# Designing a minibinder against a bacterial DUF5063 protein

The target is a bacterial DUF5063 domain-containing protein, possibly a single domain of it. Its site spans helices, strands and loops, mixing acidic patches with arginines and exposed hydrophobic side chains.

Target sequence: MENENPADKFVAFVREYCTWSESKARTETEEVKTAIKLLANLYANVLAMPNDNLCEDIDGSRISDEEWNVVFKRFGALPFNFYSTFFSPHKLSSDEHCVGDLADDLADIYRDLKCGHELYERGHVKEAFREWKQSFNMHWGRHLSSALNALHAYADDEGIEL

Starting 91-residue minibinder: GEEREKLRKYLKRLIRDENELFAAFARRVAEQIADARERKAAAGPDGADGGKEWRALSLELIAESKKYEYRKREYEENIEDLKAKLAVVES

Co-folded model of the target and the binder:
Amino acid sequence: MENENPADKFVAFVREYCTWSESKARTETEEVKTAIKLLANLYANVLAMPNDNLCEDIDGSRISDEEWNVVFKRFGALPFNFYSTFFSPHKLSSDEHCVGDLADDLADIYRDLKCGHELYERGHVKEAFREWKQSFNMHWGRHLSSALNALHAYADDEGIEL
Amino acid sequence: GEEREKLRKYLKRLIRDENELFAAFARRVAEQIADARERKAAAGPDGADGGKEWRALSLELIAESKKYEYRKREYEENIEDLKAKLAVVES
Repeated sequence: MENENPADKFVAFVREYCTWSESKARTETEEVKTAIKLLANLYANVLAMPNDNLCEDIDGSRISDEEWNVVFKRFGALPFNFYSTFFSPHKLSSDEHCVGDLADDLADIYRDLKCGHELYERGHVKEAFREWKQSFNMHWGRHLSSALNALHAYADDEGIEL
Repeated sequence: GEEREKLRKYLKRLIRDENELFAAFARRVAEQIADARERKAAAGPDGADGGKEWRALSLELIAESKKYEYRKREYEENIEDLKAKLAVVES
């Protein structure tokens, strides 16, 4: 009987996402399916994490711009990059649409998750979860939800069974 | 305390990342122009593909510009939200 706690599940998906980001790309269909699976699981599990406000002032290392760009180019293997979105989709308005970039989203998510994982691997567990949750709220959460919506629409249009 | 200082450090990170958006945009533009030039050179001297190539490049550059504006707006809103949180905590 699986009895894994939510924090262990989240860390497992962080590791899987980072490993995927660092691996060679497969077919476009395999990459779309993997992206959707990992983004959905990261989203569900980060929401299950308690807000832990007390931690020491220890920062993780962010990957360099060069490392970010390697991952950005690797995500060019996805079948699209630019997509339409809205800044405030919950407000019905006449605002102009915005342009998202799938490879940029996935590389930014990688950078934020890797930063927290560096803390986790050093034994700074509370600091890692603070980093992940704070950056989710301020950065990678929007990239994730926007990318996931675009990927799902693509899968529907192309008849990709998830 | 440590919570306040952590928020200040995150604010500095957002400001730094926002200040670098234009440089990142400029690098992407330069890369796309170089890639388009390489594709045109490989296709040969004839202009048969030239109009399609420049139209594709133009659309990509417009998308990069709109992406830049979206990312800048996102950072500015998050910076303002974080500043407001800090003002409450520091009062």

The binder meets the site with two helices. Each step mutates the baseline, meaning the best design so far. Every structure here, like every gain, loss or lack of change, is estimated by computation rather than measured. Residues belong to the binder unless marked as the target's.

## Step 1: Glu2Thr

Q: What does Glu2Thr do at the start of helix 1?

A: Predicted affinity increases, and the mutation is kept. Glu2 only grazes target Cys55, whereas Thr2 rests against target Glu56 and Asp57, and Lys6 gains a hydrogen bond to the target's Glu56 backbone. Removing a negative charge probably eases the approach to this acidic loop.

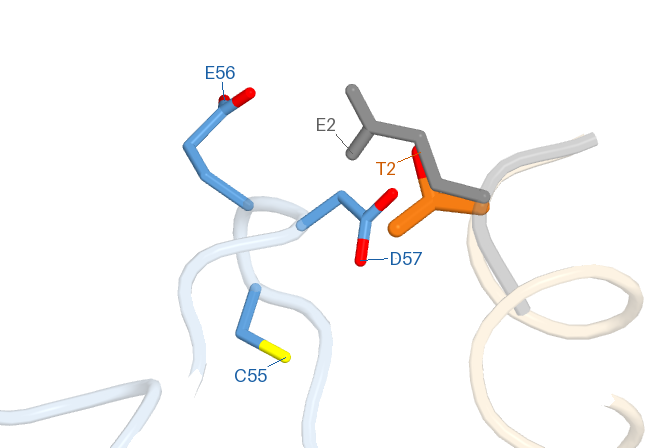
Glu2Thr, with the old side chain gray, the new one orange, and target Cys55, Glu56 and Asp57 blue. These views use one predicted model apiece and draw its polar contacts as dashes; the text counts only contacts that most of the models share.

## Step 2: Lys67Ile and Tyr75Ala

Q: How do Lys67Ile and Tyr75Ala fare in helix 2?

A: Computed binding goes down sharply. Ile67 touches target Phe82, Val99 and Asp101 but cannot replace lysine's salt bridges to target Asp101 and Asp104. Ala75 loses a faint contact with target His139. The missing charge is a plausible cause, though neither mutation is tested alone.

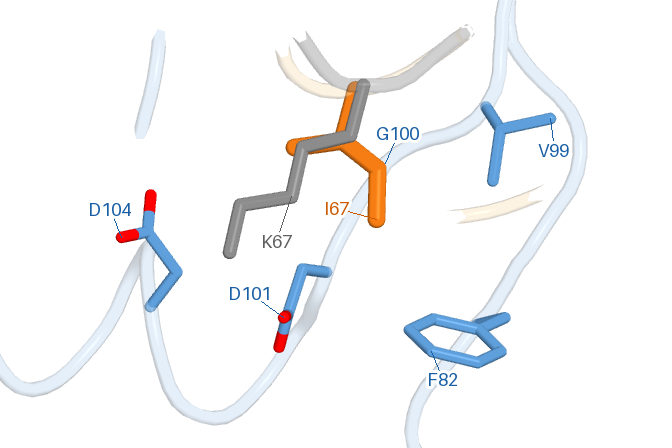
Lys67Ile beside target Phe82, Val99, Asp101 and Asp104.

## Step 3: Glu3Gln and Arg13Asn

Q: What follows from Glu3Gln and Arg13Asn in helix 1?

A: The pair is predicted to impair binding severely. Glu3's salt bridge to target Arg130 and Arg13's to target Glu131 disappear, and neither neutral amide finds a lasting partner. Either lost charge pair could be responsible.

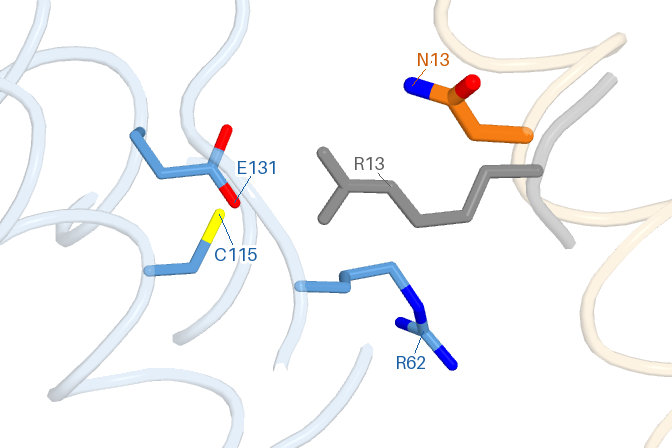
Arg13Asn with target Arg62 and Glu131.

## Step 4: Tyr10Phe and Glu74Lys

Q: What happens with Tyr10Phe in helix 1 and Glu74Lys in helix 2?

A: The variant underperforms badly in silico and cannot be placed reliably on the target. In the baseline, Tyr10 lies against target Gln134, Ser135 and Met138, and Glu74 against target Arg142. Lysine might repel that arginine, but no dependable structure confirms this.

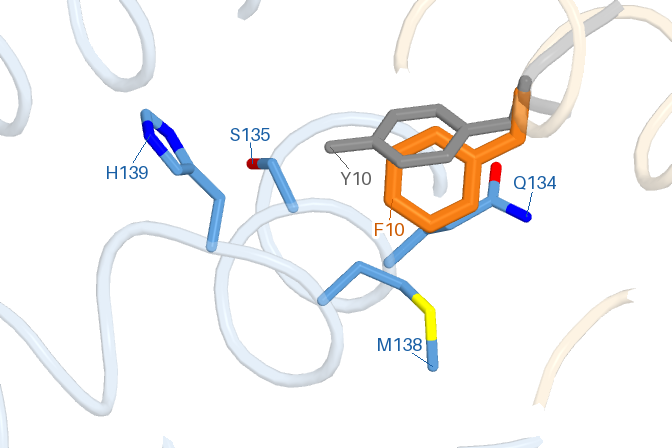
Tyr10Phe, laid onto the earlier design's pose, near target Gln134, Ser135 and Met138.

## Step 5: Tyr10Arg and Lys66Leu

Q: How does the design respond to Tyr10Arg with Lys66Leu in helix 2?

A: Predicted affinity decreases steeply. Arg10 merely brushes target Gln134 and Met138, where tyrosine sits snugly, while Leu66 preserves the contact with target Val99. Arg13 also loses its bridge to target Glu131. Poorer packing at position 10 may contribute.

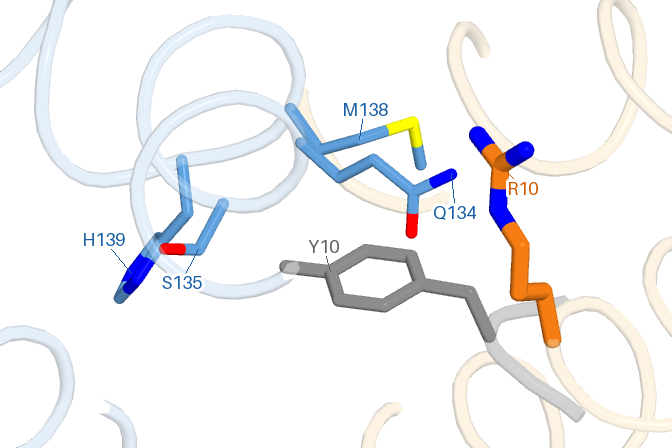
Tyr10Arg beside target Gln134, Ser135 and Met138.

## Step 6: Leu82Ala

Q: What is the effect of Leu82Ala, late in helix 2?

A: Computed binding drops a long way, and no trustworthy complex emerges. Leu82 lies against target Met138 in the baseline. Alanine is probably too short to maintain that hydrophobic contact.

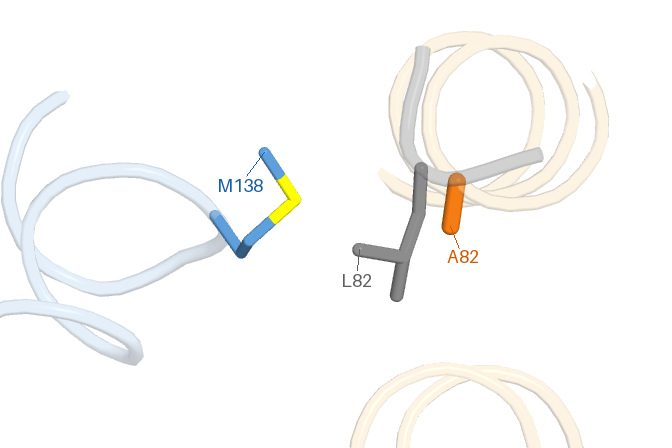
Leu82Ala, superimposed on the earlier design's pose, with target Met138.

## Step 7: Tyr10Met and Lys66Ala

Q: What comes of combining Tyr10Met and Lys66Ala?

A: They are predicted to impair binding greatly. Met10 retains target Met138 but gives up target Gln134 and Ser135, while Ala66 still reaches target Val99. Glu3 and Lys6 lose polar contacts too. A flexible chain may seat helix 1 less well than a ring, although the loss of Lys66, shared with step 5, could also matter.

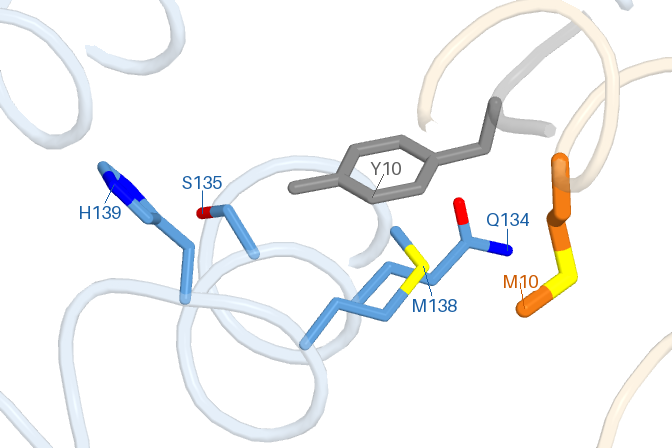
Tyr10Met near target Gln134, Ser135 and Met138.

## Step 8: Tyr10Phe and Glu60Ala

Q: How does Tyr10Phe fare alongside Glu60Ala in helix 2?

A: This pair outperforms the baseline in silico, and both mutations are carried forward. Phe10 keeps tyrosine's contacts with target Gln134, Ser135 and Met138, and position 60 skims target Phe82 before and after, so the contacts do not explain the gain. The result does cast suspicion on Glu74Lys in step 4.

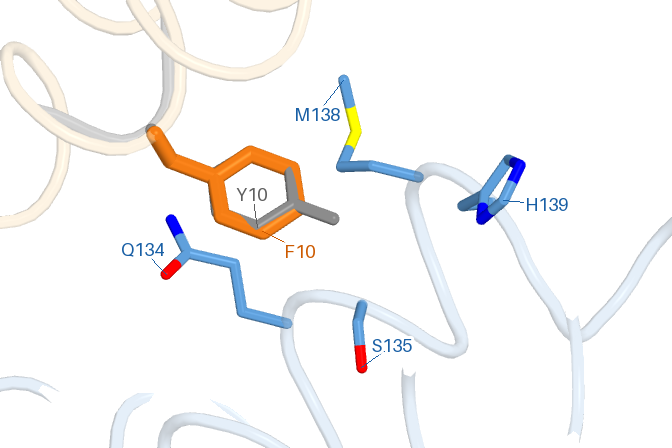
Tyr10Phe with target Gln134, Ser135 and Met138.

## Step 9: Phe10Met and Arg71Pro

Q: What results from Phe10Met together with Arg71Pro in helix 2?

A: Predicted affinity decreases drastically, leaving no reliable bound structure. The baseline's Arg71 forms salt bridges with target Asp104 and Asp105 and a hydrogen bond with target His143. Proline can make none of these and tends to break helices. It is the likelier cause, though the Phe10 ring is removed as well.

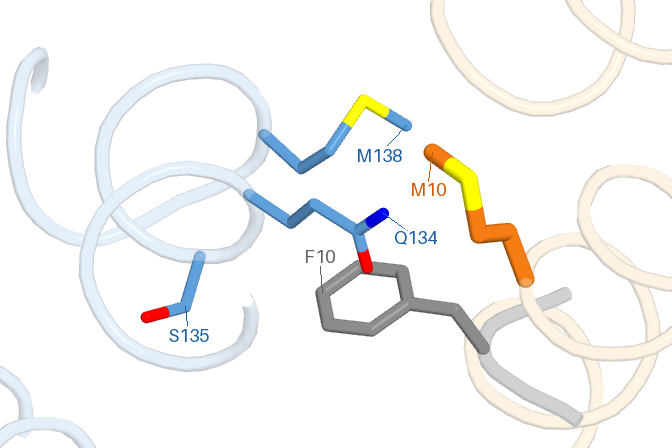
Phe10Met beside target Gln134, Ser135 and Met138.

## Step 10: Leu7Glu and Lys85Arg

Q: What do Leu7Glu in helix 1 and Lys85Arg in helix 2 bring?

A: Computed binding goes up, and both join the baseline. Leu7's light contacts with target Arg130 and Gln134 vanish, while Arg85, unlike lysine, just reaches target Gln134. The binder also shifts: Lys6 forms a salt bridge with target Glu56, Phe10 meets target Arg130, and Arg13 meets target Asp57, though Glu3 loses its bridge to target Arg130. The gain may come from this repositioning, which cannot be assigned to either mutation.

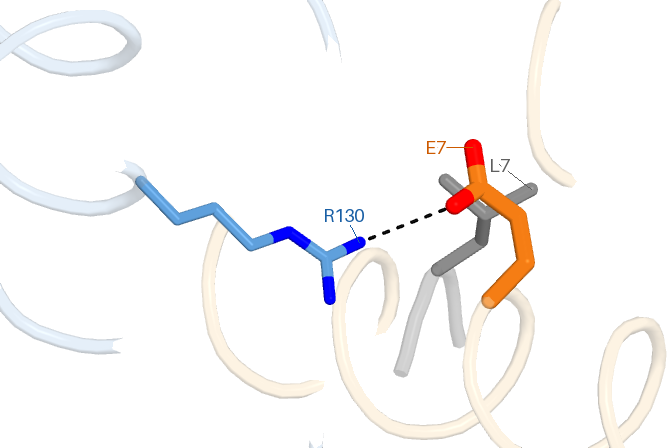
Leu7Glu near target Arg130, with the old binder laid onto the new pose.

## Step 11: Ala63Gly

Q: What does Ala63Gly do in helix 2?

A: Predicted affinity is about the same, so the baseline stays. Alanine's methyl group rests on target Phe82, whereas glycine only grazes target Phe82 and Val99. That small contact appears to contribute little.

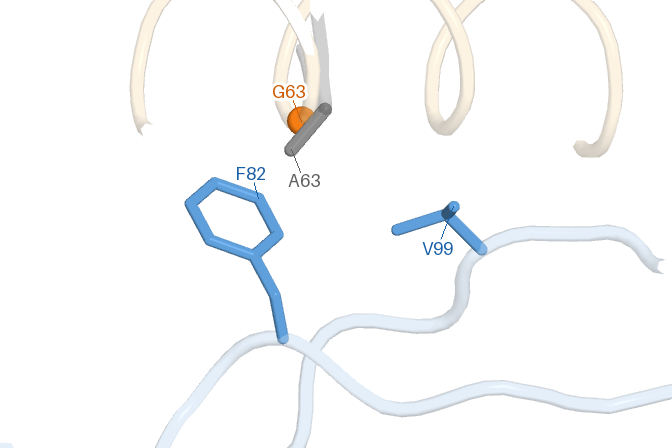
Ala63Gly with target Phe82 and Val99.

## Step 12: Lys9Gln and Phe10Trp

Q: How do the helix 1 neighbors Lys9Gln and Phe10Trp fare?

A: Computed binding holds roughly level, and neither is kept. Trp10 touches target Asp57, Arg130 and Gln134, as phenylalanine does, and position 9 stays at the fringe of target Asp57. The larger ring seems to fit without adding anything.

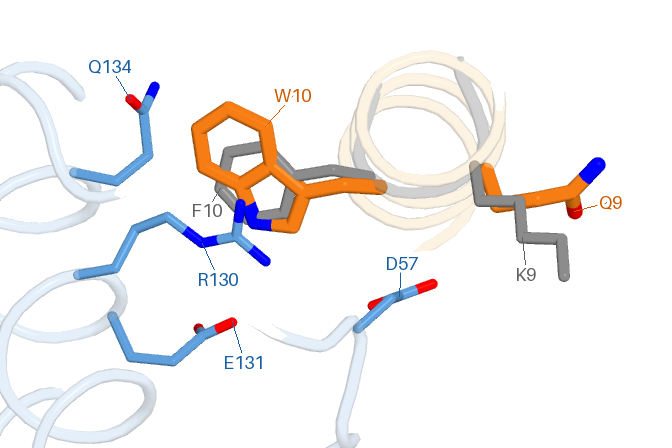
Phe10Trp and Lys9Gln beside target Asp57, Arg130 and Gln134.

## Step 13: Phe10Tyr and Gln32Leu

Q: What happens with Phe10Tyr and, further along helix 1, Gln32Leu?

A: The variant roughly matches the baseline in silico and is set aside. Tyr10 retains target Asp57 and Arg130 but not target Gln134, and position 32 remains in marginal contact with target Phe72. Neither the hydroxyl nor the leucine appears to find a useful new partner.

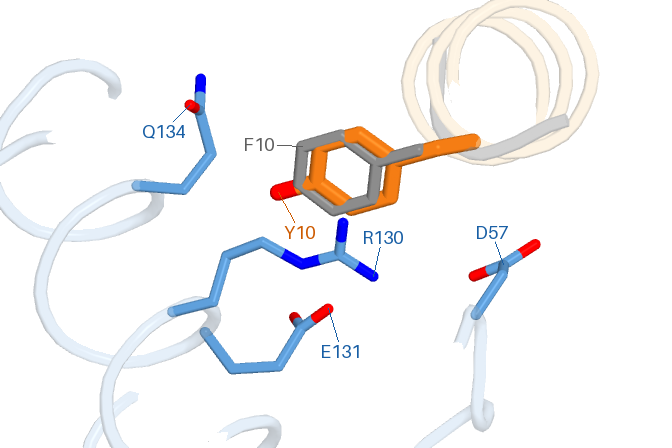
Phe10Tyr near target Asp57, Arg130 and Gln134.

## Step 14: Phe10Arg

Q: What is the effect of Phe10Arg alone?

A: Predicted affinity hardly moves, and Phe10 stays. Arg10 still lies against target Asp57 and Arg130 and now hydrogen-bonds to target Gln134, perhaps offsetting repulsion between the two arginines. A ring thus seems dispensable in this pose. Step 5 differs both in starting from the earlier pose and in carrying Lys66Leu.

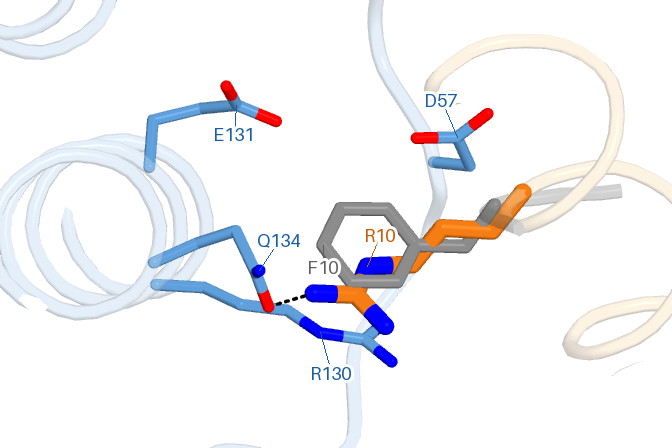
Phe10Arg with target Asp57, Arg130 and Gln134.

## Step 15: Lys6Met

Q: How does the design respond to Lys6Met in helix 1?

A: Computed binding is essentially unchanged, so Lys6 remains. Lysine touches target Leu54 and forms a salt bridge with target Glu56, while methionine lies along target Leu54, Cys55 and Glu56. Broader packing may compensate for the lost charge pair.

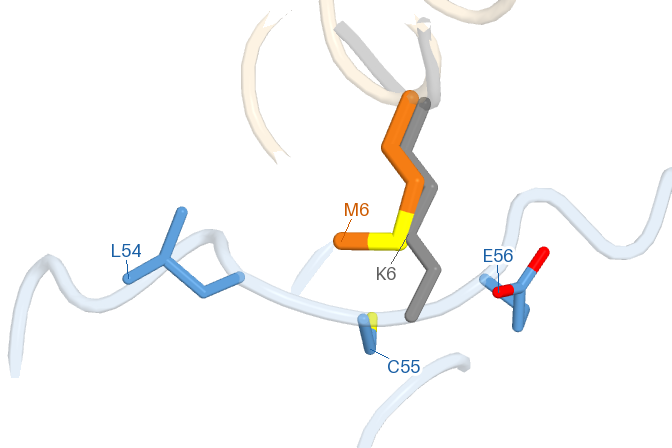
Lys6Met beside target Leu54, Cys55 and Glu56.

## Step 16: Glu18Gln

Q: What follows from Glu18Gln in helix 1?

A: The mutation is predicted to leave binding much as it is, and is not adopted. Gln18 keeps target Met138 but loses glutamate's packing and hydrogen bond with target His139. Arg71 picks up a hydrogen bond to that histidine, which may balance the loss.

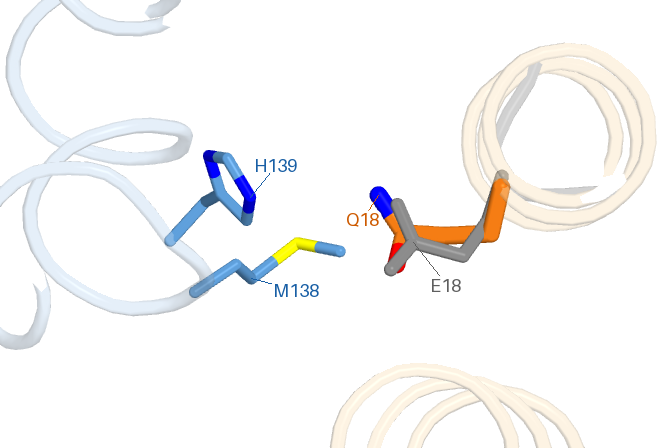
Glu18Gln with target Met138 and His139.

## The final design

The best design comes from step 10. It carries Glu2Thr, Leu7Glu, Tyr10Phe, Glu60Ala and Lys85Arg, has a confidently modelled interface, and far outperforms the start in silico.

Final sequence: GTEREKERKFLKRLIRDENELFAAFARRVAEQIADARERKAAAGPDGADGGKEWRALSLALIAESKKYEYRKREYEENIEDLKARLAVVES

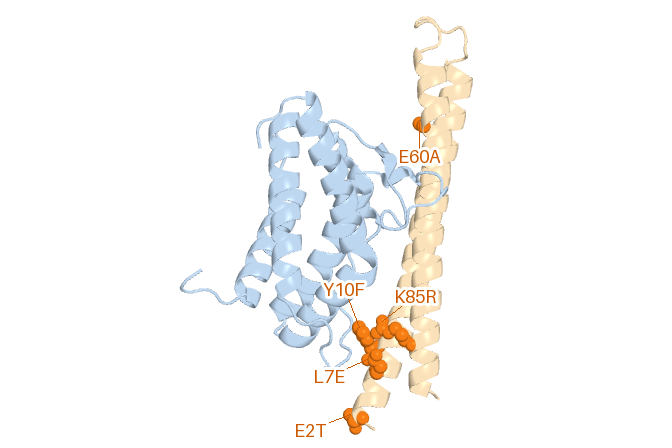
The whole final complex, with the target pale blue, the binder pale orange, and side chains that differ from the start as orange spheres.

## What this target wants from a binder

The predictions favor positive side chains facing the target's acidic patches: Lys67 at target Asp101, Arg71 at target Asp104 and Asp108, and Arg13 at target Asp57, Asp59 and Glu131. They also favor acidic Glu74 opposite target Arg142. The evidence for all four comes from paired mutations.

Single mutations support neutral threonine over glutamate at position 2, near the target's acidic loop, and a sizeable hydrophobic residue at 82, against target Met138. Tyr70 also covers target Thr85, Phe87 and Cys98 in the model, but is untested. In the final pose, position 10 accepts several large side chains, and positions 6, 18 and 63 tolerate the replacements tried.

The predictions argue against shortening Leu82 and, less directly, against removing the charges at 13 and 67, reversing the charge at 74, or placing proline within helix 2.